# Refining a Helical Minibinder on a TIGR00299 Family Protein

## The target and its site

The target is a TIGR00299 family protein from the bacterium Caldicoprobacter, and the sequence used here may be only one domain of it.

Target sequence: MKVIETNIDDMSGEFLGFLMELLLQHNALDVWYTPIYMKKNRPGVKVSVLCHPQDQEKLEDILLRETTTLGVRSYSAFRKTLQRQWIKVSTRYGYIRIKVAYGDGVFKAAPEYEDCRLASRTYGVSLREIYDEAMQEFSKLDIKLKVLESNV

The binder is a 90-residue minibinder built from three helices.

Starting binder sequence: GEDDEEEEREERRLQREIQRLADELLDLLIELKRRARNGKERREVAEAIREFFRIQAIYAESDNTSPGLRRIIRLMERLIRKIEEELRRR

Structure prediction before any mutation:
Amino acid sequence: MKVIETNIDDMSGEFLGFLMELLLQHNALDVWYTPIYMKKNRPGVKVSVLCHPQDQEKLEDILLRETTTLGVRSYSAFRKTLQRQWIKVSTRYGYIRIKVAYGDGVFKAAPEYEDCRLASRTYGVSLREIYDEAMQEFSKLDIKLKVLESNV
Amino acid sequence: GEDDEEEEREERRLQREIQRLADELLDLLIELKRRARNGKERREVAEAIREFFRIQAIYAESDNTSPGLRRIIRLMERLIRKIEEELRRR
Repeated sequence: MKVIETNIDDMSGEFLGFLMELLLQHNALDVWYTPIYMKKNRPGVKVSVLCHPQDQEKLEDILLRETTTLGVRSYSAFRKTLQRQWIKVSTRYGYIRIKVAYGDGVFKAAPEYEDCRLASRTYGVSLREIYDEAMQEFSKLDIKLKVLESNV
Repeated sequence: GEDDEEEEREERRLQREIQRLADELLDLLIELKRRARNGKERREVAEAIREFFRIQAIYAESDNTSPGLRRIIRLMERLIRKIEEELRRR
């Protein structure tokens, strides 16, 4: 993935809102603004655009055309993500999916919120009780999953 | 009705069996991993772990009817037999 950046100090919030919408419409994966101080302590904004390499030139052209910047910079970005899997458990309140995320010695598990919310509504039981019941059922597998995913 | 109650009892029975088989599969996978001695055997462990999670994904998407739950059980039992065969050969 690529990140494209430029600093600007002379555009309104209304225009920055338009710019974000335009970049997203042209296949930016993400757009964000970072408040910065520029030379002479002038308040400004760093515009940052995440994109696939095939979209980079188009998005750079938009920035050069639609803003006052005279140049944009870019760099490669790499993303590290955990593996994600579902494990379904059966509870007194129906089936609840447990999202399991793992990789590189990290193991995380949590019940899927929407399943818990629906169960809470259906049975008139607090969300906390649904969560606790789901994690109790998951605990029967939890220790073994952690052992299985532990590595050298 | 009585037929509905019988079907619900069967679904609960199948669900308990799935939980038992998942627990047994995890024990077997841990043992298979512990016994792996070379790159080929480690790749076989990785393949078996992927299959376990694939079965879990199928289960997560299932409609929780008895035919669907029986399918999950058959997939788990097949993987168990495969792992047991591998353990005997080592």

All structures and binding effects described here are computed predictions; none has been measured in a laboratory.

The site on the target has two main parts. One is a helix running from Lys140 to Glu149, where leucines and a valine alternate with lysines. The other is a group of strands that offers Gln85, Ile87, Lys88, Ser90, Tyr95 and Tyr102. The chain just after the helix, around Asn151, forms the edge.

In the starting model, helix 1 of the binder lies along the target's helix. Leu26, Leu29 and Ile30 supply greasy contacts, while Asp23 and Asp27 form salt bridges with the target's Lys144. Helix 2 reaches the strands through Phe53 and Tyr59, and the loop after it places Ser62 and Asn64 near the target's Lys88.

In each trial, a substitution is made in the best design so far, called the parent sequence. A variant replaces the parent only if it is predicted to bind better.

## The end of helix 2 and the first turn

Trial 1 makes the substitution Tyr59Phe in the starting design. With Tyr59Phe, this binder is predicted to grip the target about the same, so the parent sequence stays as it is. Residue 59 sits near the end of helix 2. In the parent, its backbone hydrogen-bonds to the target's Lys88 and its ring rests against the same lysine. Phenylalanine keeps both contacts and adds one with the target's Tyr95, while the binder's Phe53 loses its contact with Tyr102. The likely reason for the small effect is that the aromatic ring remains and only a hydroxyl is removed.

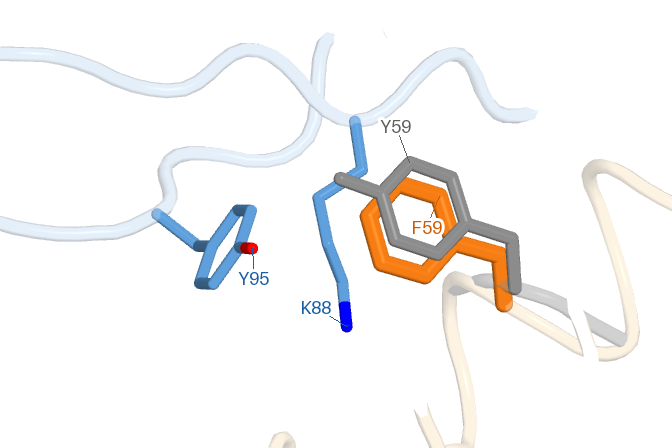
Close-up of Tyr59Phe, with the old side chain in gray, the new one in orange, and the target's Lys88 and Tyr95 in blue. Here and below, any dashes link polar atoms that lie close in one sampled model; the text counts only contacts that most of the models share.

Trial 2 tests Asn38Ser. As a result of Asn38Ser, predicted affinity toward the target is neither gained nor lost, and the parent sequence is kept. Residue 38 lies in the turn between helices 1 and 2. Neither asparagine nor serine has a lasting contact with the target there. A swap of one small polar residue for another, away from the interface, probably has little to act on.

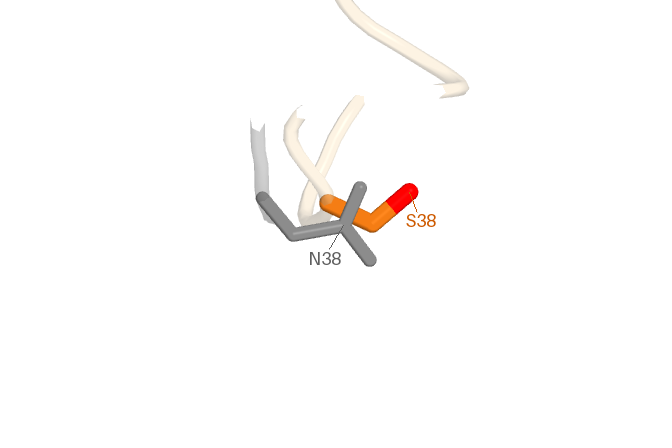
Close-up of Asn38Ser, where no target residue is near enough to be drawn.

## The face of helix 1

Trial 3 combines four substitutions: Gln19Asn, Leu26Arg, Ile30Phe and Leu69Glu. The predicted binding outcome for this set, with the parent sequence as the point of comparison, is a large loss, and the set is dropped. In the parent, Leu26 contacts the target's Leu141, Lys144 and Leu145, and Ile30 contacts Lys144, Val147 and Leu148. Gln19 and Leu69 only brush the strands. The variant's pose is too uncertain for its new contacts to be read. Placing a positive arginine close to the target's Lys144 is a plausible source of trouble, but the four changes cannot be separated.

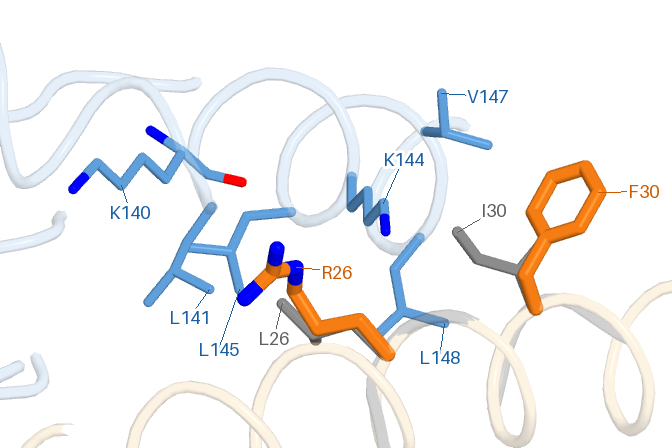
Close-up of Leu26Arg and Ile30Phe laid onto the earlier design's pose, with target residues including Leu141, Lys144 and Leu148.

Trial 4 also combines four substitutions: Asp23Ser, Ile30Val, Asn64Leu and Arg71Ala. Here is the call for the set: predicted binding is far down, and the parent sequence stands. Asp23 forms a salt bridge with the target's Lys144, Ile30 sits against the target's helix, and Asn64 hydrogen-bonds to Lys88 and rests on Tyr95. Arg71, in helix 3, has no lasting contact. Again the model gives no dependable pose for the variant. Serine cannot replace the charge of Asp23, which may contribute, but this trial does not show which change matters most.

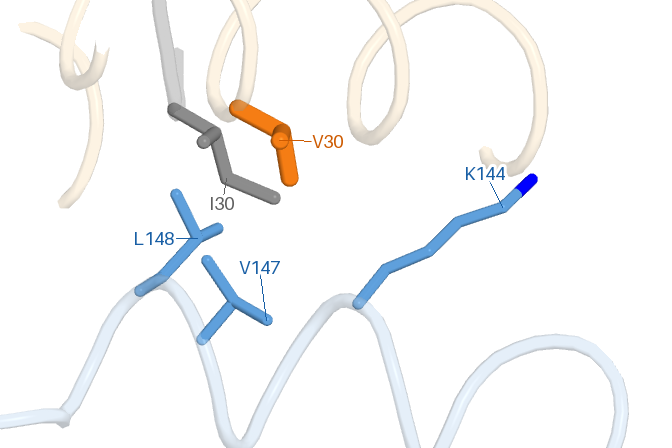
Close-up of Ile30Val from the four-part variant, with the target's Lys144, Val147 and Leu148.

Trial 5 tests Ile30Val alone. Model output for Ile30Val: impaired binding to the target is predicted, and the parent sequence is retained. Valine still touches Lys144, Val147 and Leu148 on the target, the same three residues that isoleucine meets. Elsewhere, the binder's Lys33 gains a contact with Leu148 and Phe53 loses one with Tyr102. The list of contacts therefore explains little. One inference is that valine, which is smaller, fills the greasy surface less fully.

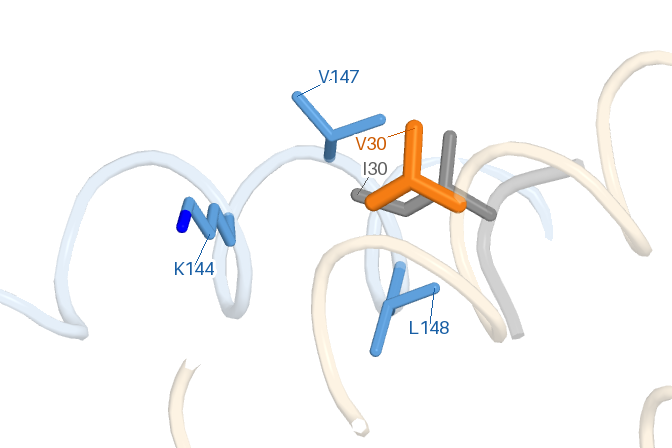
Close-up of Ile30Val as a single substitution, with the target's Lys144, Val147 and Leu148.

Trial 6 tests Gln15Ser. With Gln15Ser, this binder is predicted to grip the target better, and the variant becomes the new parent sequence. Residue 15 lies on helix 1, facing the strands. Glutamine rests against the target's Ser90 and Tyr95 without a hydrogen bond. Serine gives up the contact with Ser90 but keeps Tyr95 and hydrogen-bonds to it. The binder's Gln56 also gains a contact with Ile87. A small polar side chain probably suits this spot because it can approach Tyr95 and still form a polar bond.

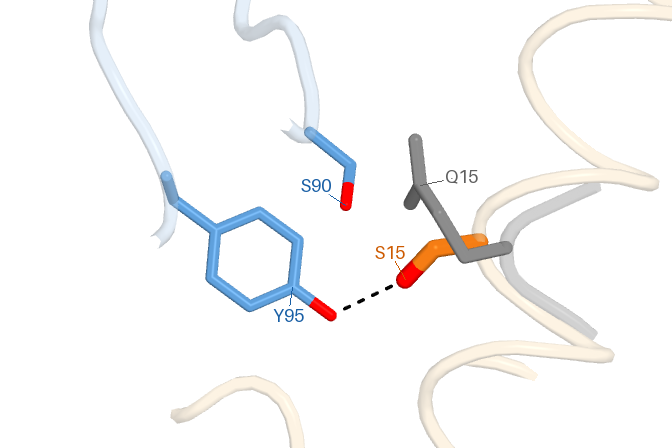
Close-up of Gln15Ser, with the target's Ser90 and Tyr95.

Trial 7 tests Lys33Glu. As a result of Lys33Glu, much affinity toward the target is predicted to be lost, and the substitution is not carried forward. Residue 33 is near the end of helix 1. The lysine side chain hydrogen-bonds to the target's backbone at Leu148 and Ser150. Glutamate bonds with Asn151 instead. Ile49 gains a contact with Val152, while Ala22 loses one with Leu141. The new bond does not make up for the change, perhaps because a negative charge is unwelcome near the target's own Glu149.

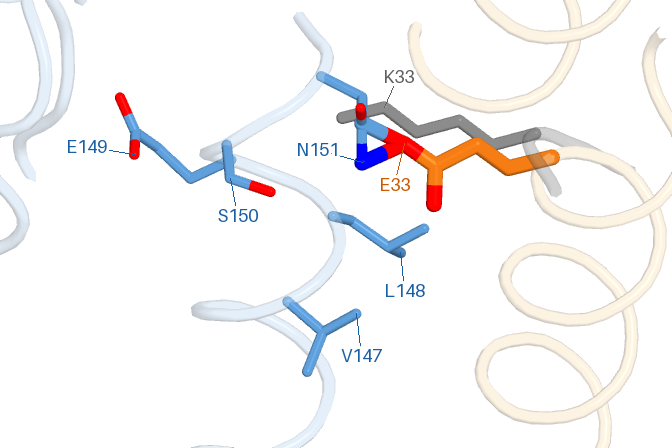
Close-up of Lys33Glu, with target residues including Leu148, Glu149, Ser150 and Asn151.

Trial 8 tests Gln19Glu. The predicted binding outcome for Gln19Glu, with the parent sequence as the point of comparison, is a wash, so the parent does not change. Gln19 has only light contact with the target's Val89, Ser90 and Glu137. Glutamate keeps just the light touch on Ser90, and Ala22 loses its contact with Leu141. The residue was contributing little to begin with, which probably explains why a new charge has no clear effect.

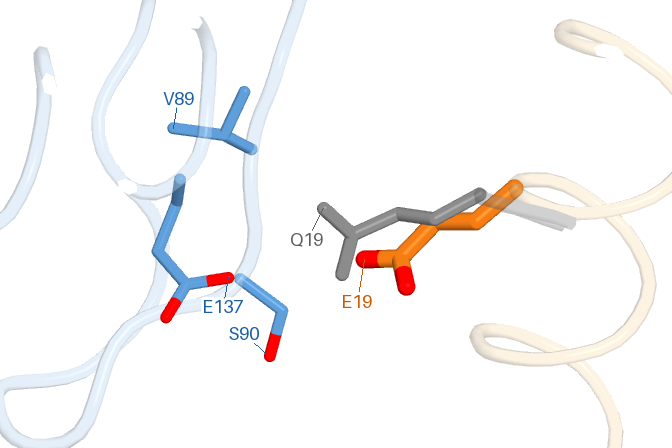
Close-up of Gln19Glu, with the target's Val89, Ser90 and Glu137.

## The middle of helix 2

Trial 9 tests Phe53Trp. Here is the call for Phe53Trp: predicted binding is up, and the variant becomes the parent sequence. Phe53 sits in the groove between the target's strands and helix, touching Gln85, Tyr102 and Leu145. Tryptophan keeps all three, adds Ile87, and hydrogen-bonds to Glu149. The neighboring Phe52 gains contacts with Ile87 and Leu145. The likely advantage is a larger aromatic surface that also carries a polar group.

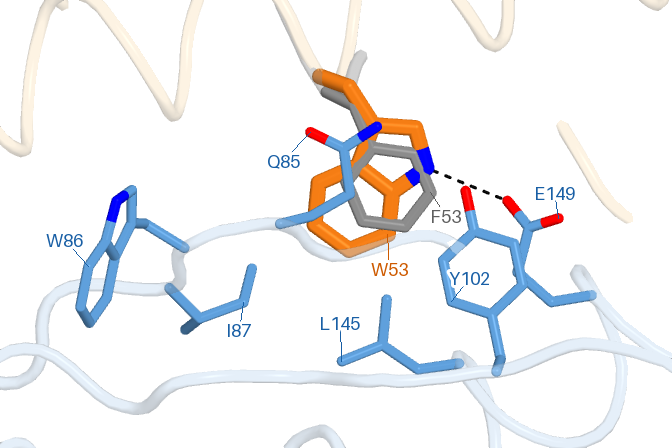
Close-up of Phe53Trp, with target residues including Gln85, Ile87, Tyr102, Leu145 and Glu149.

Trial 10 tests Gln56Ala. Model output for Gln56Ala: severely impaired binding to the target is predicted, and the parent sequence remains. Gln56 is one turn further along helix 2, where it rests against the target's Ile87. The variant yields no trustworthy pose, so nothing can be said about new contacts. Alanine is shorter and lacks the polar group, but the loss of one contact hardly accounts for so large a drop.

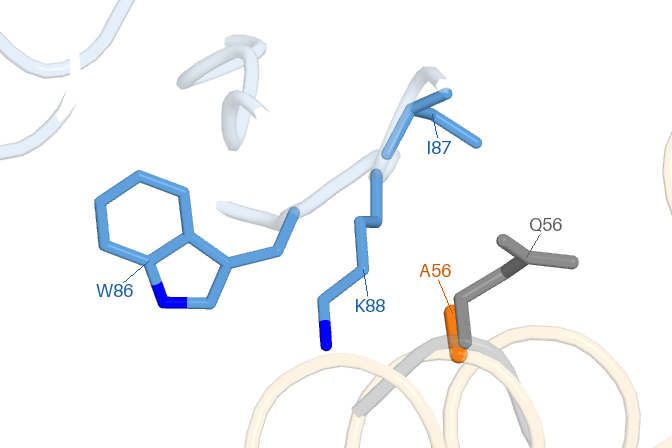
Close-up of Gln56Ala laid onto the earlier design's pose, with the target's Trp86, Ile87 and Lys88.

## Where both helices meet the target's helix

Trial 11 combines Leu26Ala, Ile30Ala, Ile49Ala and Trp53Tyr. With these four substitutions, this binder is predicted to grip the target far worse, and the parent sequence is kept. In the parent, Leu26 and Ile30 cover the target's helix, Ile49 touches Leu148, and Trp53 spans the groove with its bond to Glu149. The variant's placement is too unsure to interpret. Three large greasy side chains shrink to alanine at once, which probably removes much of the buried surface, though no single change can be blamed.

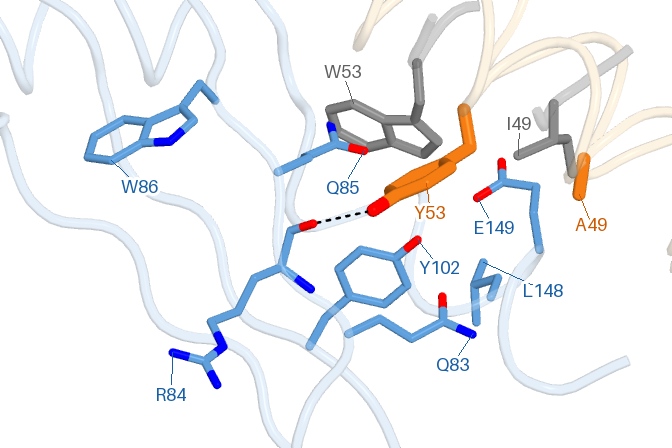
Close-up of Trp53Tyr and Ile49Ala, with target residues including Gln85, Tyr102, Leu148 and Glu149.

Trial 12 tests Leu26Met. As a result of Leu26Met, some affinity toward the target is predicted to be lost, and the parent sequence stays. Methionine touches the same Leu141, Lys144 and Leu145 that leucine does. Lys33 gains a hydrogen bond to the target's backbone at Val147, but Ala22 loses Leu141 and Phe52 loses Ile87. Methionine is greasy too, so its more flexible chain may be what fits less well here.

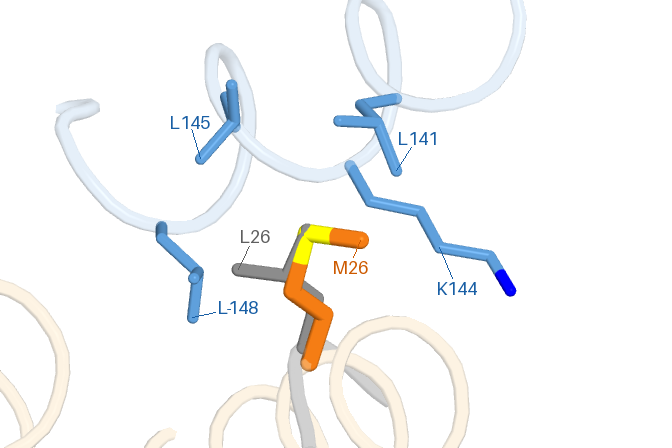
Close-up of Leu26Met, with the target's Leu141, Lys144, Leu145 and Leu148.

## Helix 2 against the strands

Trial 13 returns to Tyr59Phe, now in a parent that carries Ser15 and Trp53. The predicted binding outcome for Tyr59Phe, with the parent sequence as the point of comparison, is a wash, and the parent is unchanged. As before, the backbone bond to the target's Lys88 and the ring's contact with it persist, and phenylalanine adds Tyr95. The hydroxyl again seems to matter little.

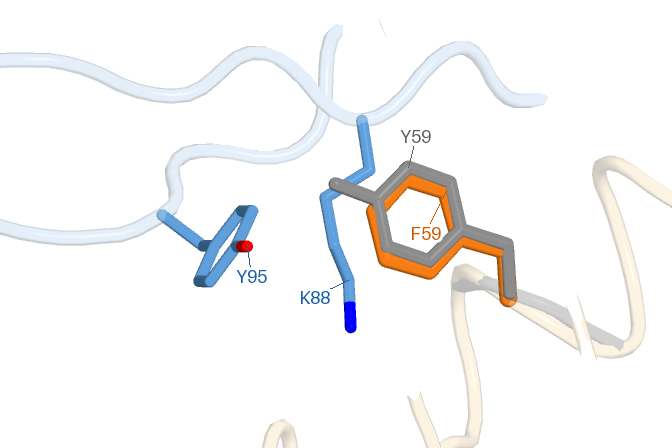
Close-up of Tyr59Phe in the later parent, with the target's Lys88 and Tyr95.

Trial 14 combines Glu11Arg, Gln56Asn, Pro67Ala and Ile80Val. Here is the call for the set: predicted binding is up, and all four substitutions enter the parent sequence. Residue 11, on helix 1, lightly touches the target's Tyr95 both before and after. Gln56 rests on Ile87, whereas Asn56 makes only slight contact with Trp86 and Ile87. Residues 67 and 80, in helix 3, have no lasting contact in either version. Ala60 also loses a backbone hydrogen bond to Lys88. These contacts do not explain the gain, and it cannot be assigned to any one change.

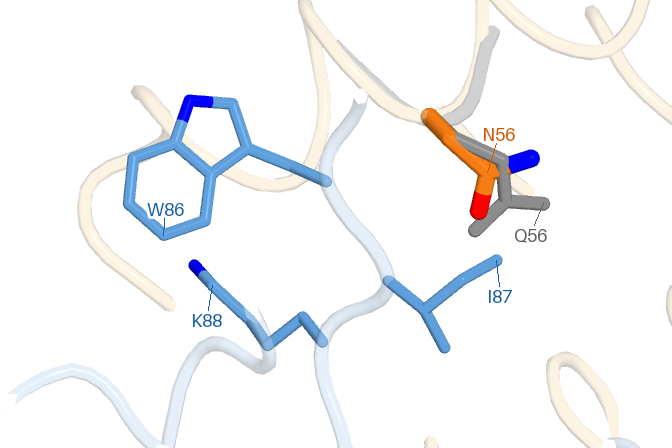
Close-up of Gln56Asn, with the target's Trp86, Ile87 and Lys88.

## The edge of helix 1 and the second loop

Trial 15 tests Lys33Val. Model output for Lys33Val: essentially unaltered binding to the target is predicted, so the parent sequence stays. Lysine's hydrogen bond to the backbone of Leu148 disappears, as does Trp53's bond to Glu149. In return, valine touches Asn151 and Ile49 reaches Val152. Greasy contact may roughly offset the lost polar bonds. Unlike glutamate in trial 7, valine brings no negative charge.

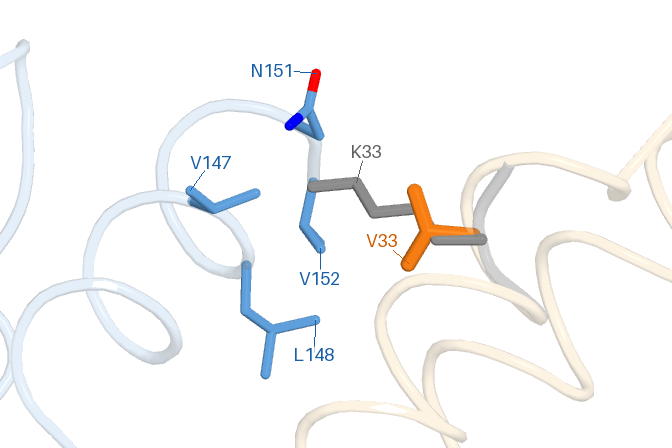
Close-up of Lys33Val, with the target's Val147, Leu148, Asn151 and Val152.

Trial 16 tests Asn64Leu alone. With Asn64Leu, this binder is predicted to grip the target worse, and the parent sequence is retained. Asn64, in the loop after helix 2, hydrogen-bonds to the target's Lys88 and rests against Tyr95. Leucine has no lasting contact. Ser62 also loses its bond to Lys88, and Phe52 loses Leu145. Gln19 gains contacts with Ser90, and Trp53 gains one with Val100, without rescuing the prediction. Leucine's inability to hydrogen-bond through its side chain is the likeliest reason.

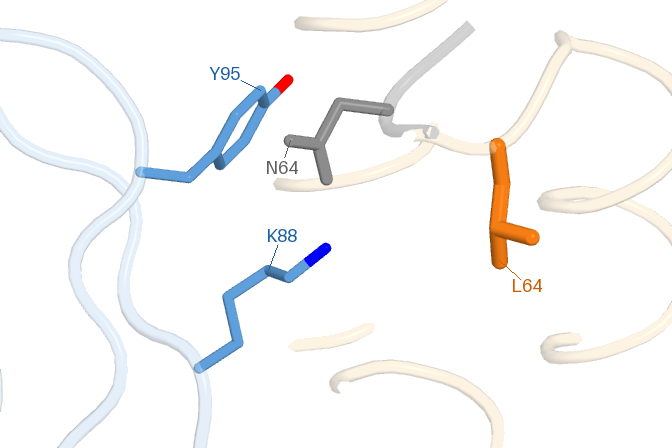
Close-up of Asn64Leu, with the target's Lys88 and Tyr95.

The overall best is therefore the parent that emerges from trial 14. It carries Glu11Arg, Gln15Ser, Phe53Trp, Gln56Asn, Pro67Ala and Ile80Val, and is predicted to bind far better than the starting design.

Final binder sequence: GEDDEEEERERRRLSREIQRLADELLDLLIELKRRARNGKERREVAEAIREFWRINAIYAESDNTSAGLRRIIRLMERLVRKIEEELRRR

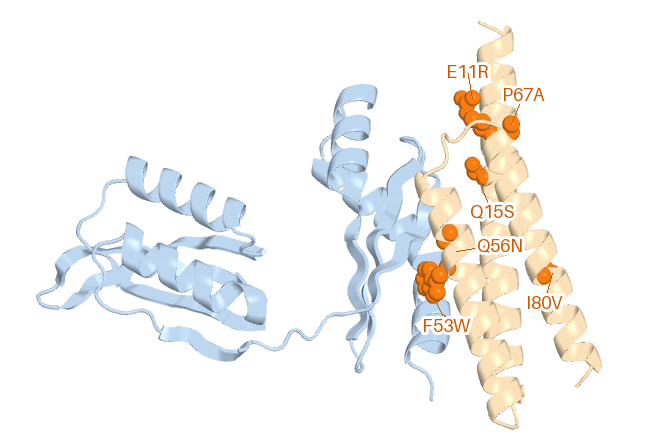
The whole final complex, with the target in pale blue, the binder in pale orange, and the side chains that differ from the start as orange spheres.

## What this target wants from a binder

Against the target's helix, the predictions favor well-fitted greasy side chains. Leucine at 26 and isoleucine at 30 are each preferred to a close relative, methionine and valine respectively. Larger departures at these positions appear only in groups that fail, so their separate costs are unknown. Asp23 and Asp27 complement the target's Lys144. Asp23 is changed only within a failing group and Asp27 never, so keeping both is prudent rather than proven.

In the groove between helix and strands, position 53 favors a large aromatic residue, with tryptophan ahead of phenylalanine. Tyrosine remains unresolved because it was tried only alongside other changes.

Facing the strands, position 15 favors small, polar serine over glutamine. Position 59 accepts tyrosine or phenylalanine, and position 64 favors asparagine, which can bond to Lys88, over leucine. At 56, alanine is best avoided. Asparagine belongs to a successful group, but its own share is unknown.

At the edge, position 33 tolerates lysine or valine but not glutamate. Positions 19 and 38 look permissive to the single changes tried. In short, the predictions favor preserving the greasy core, matching the target's lysines with acidic or polar groups, and testing combined changes one at a time before crediting any of them.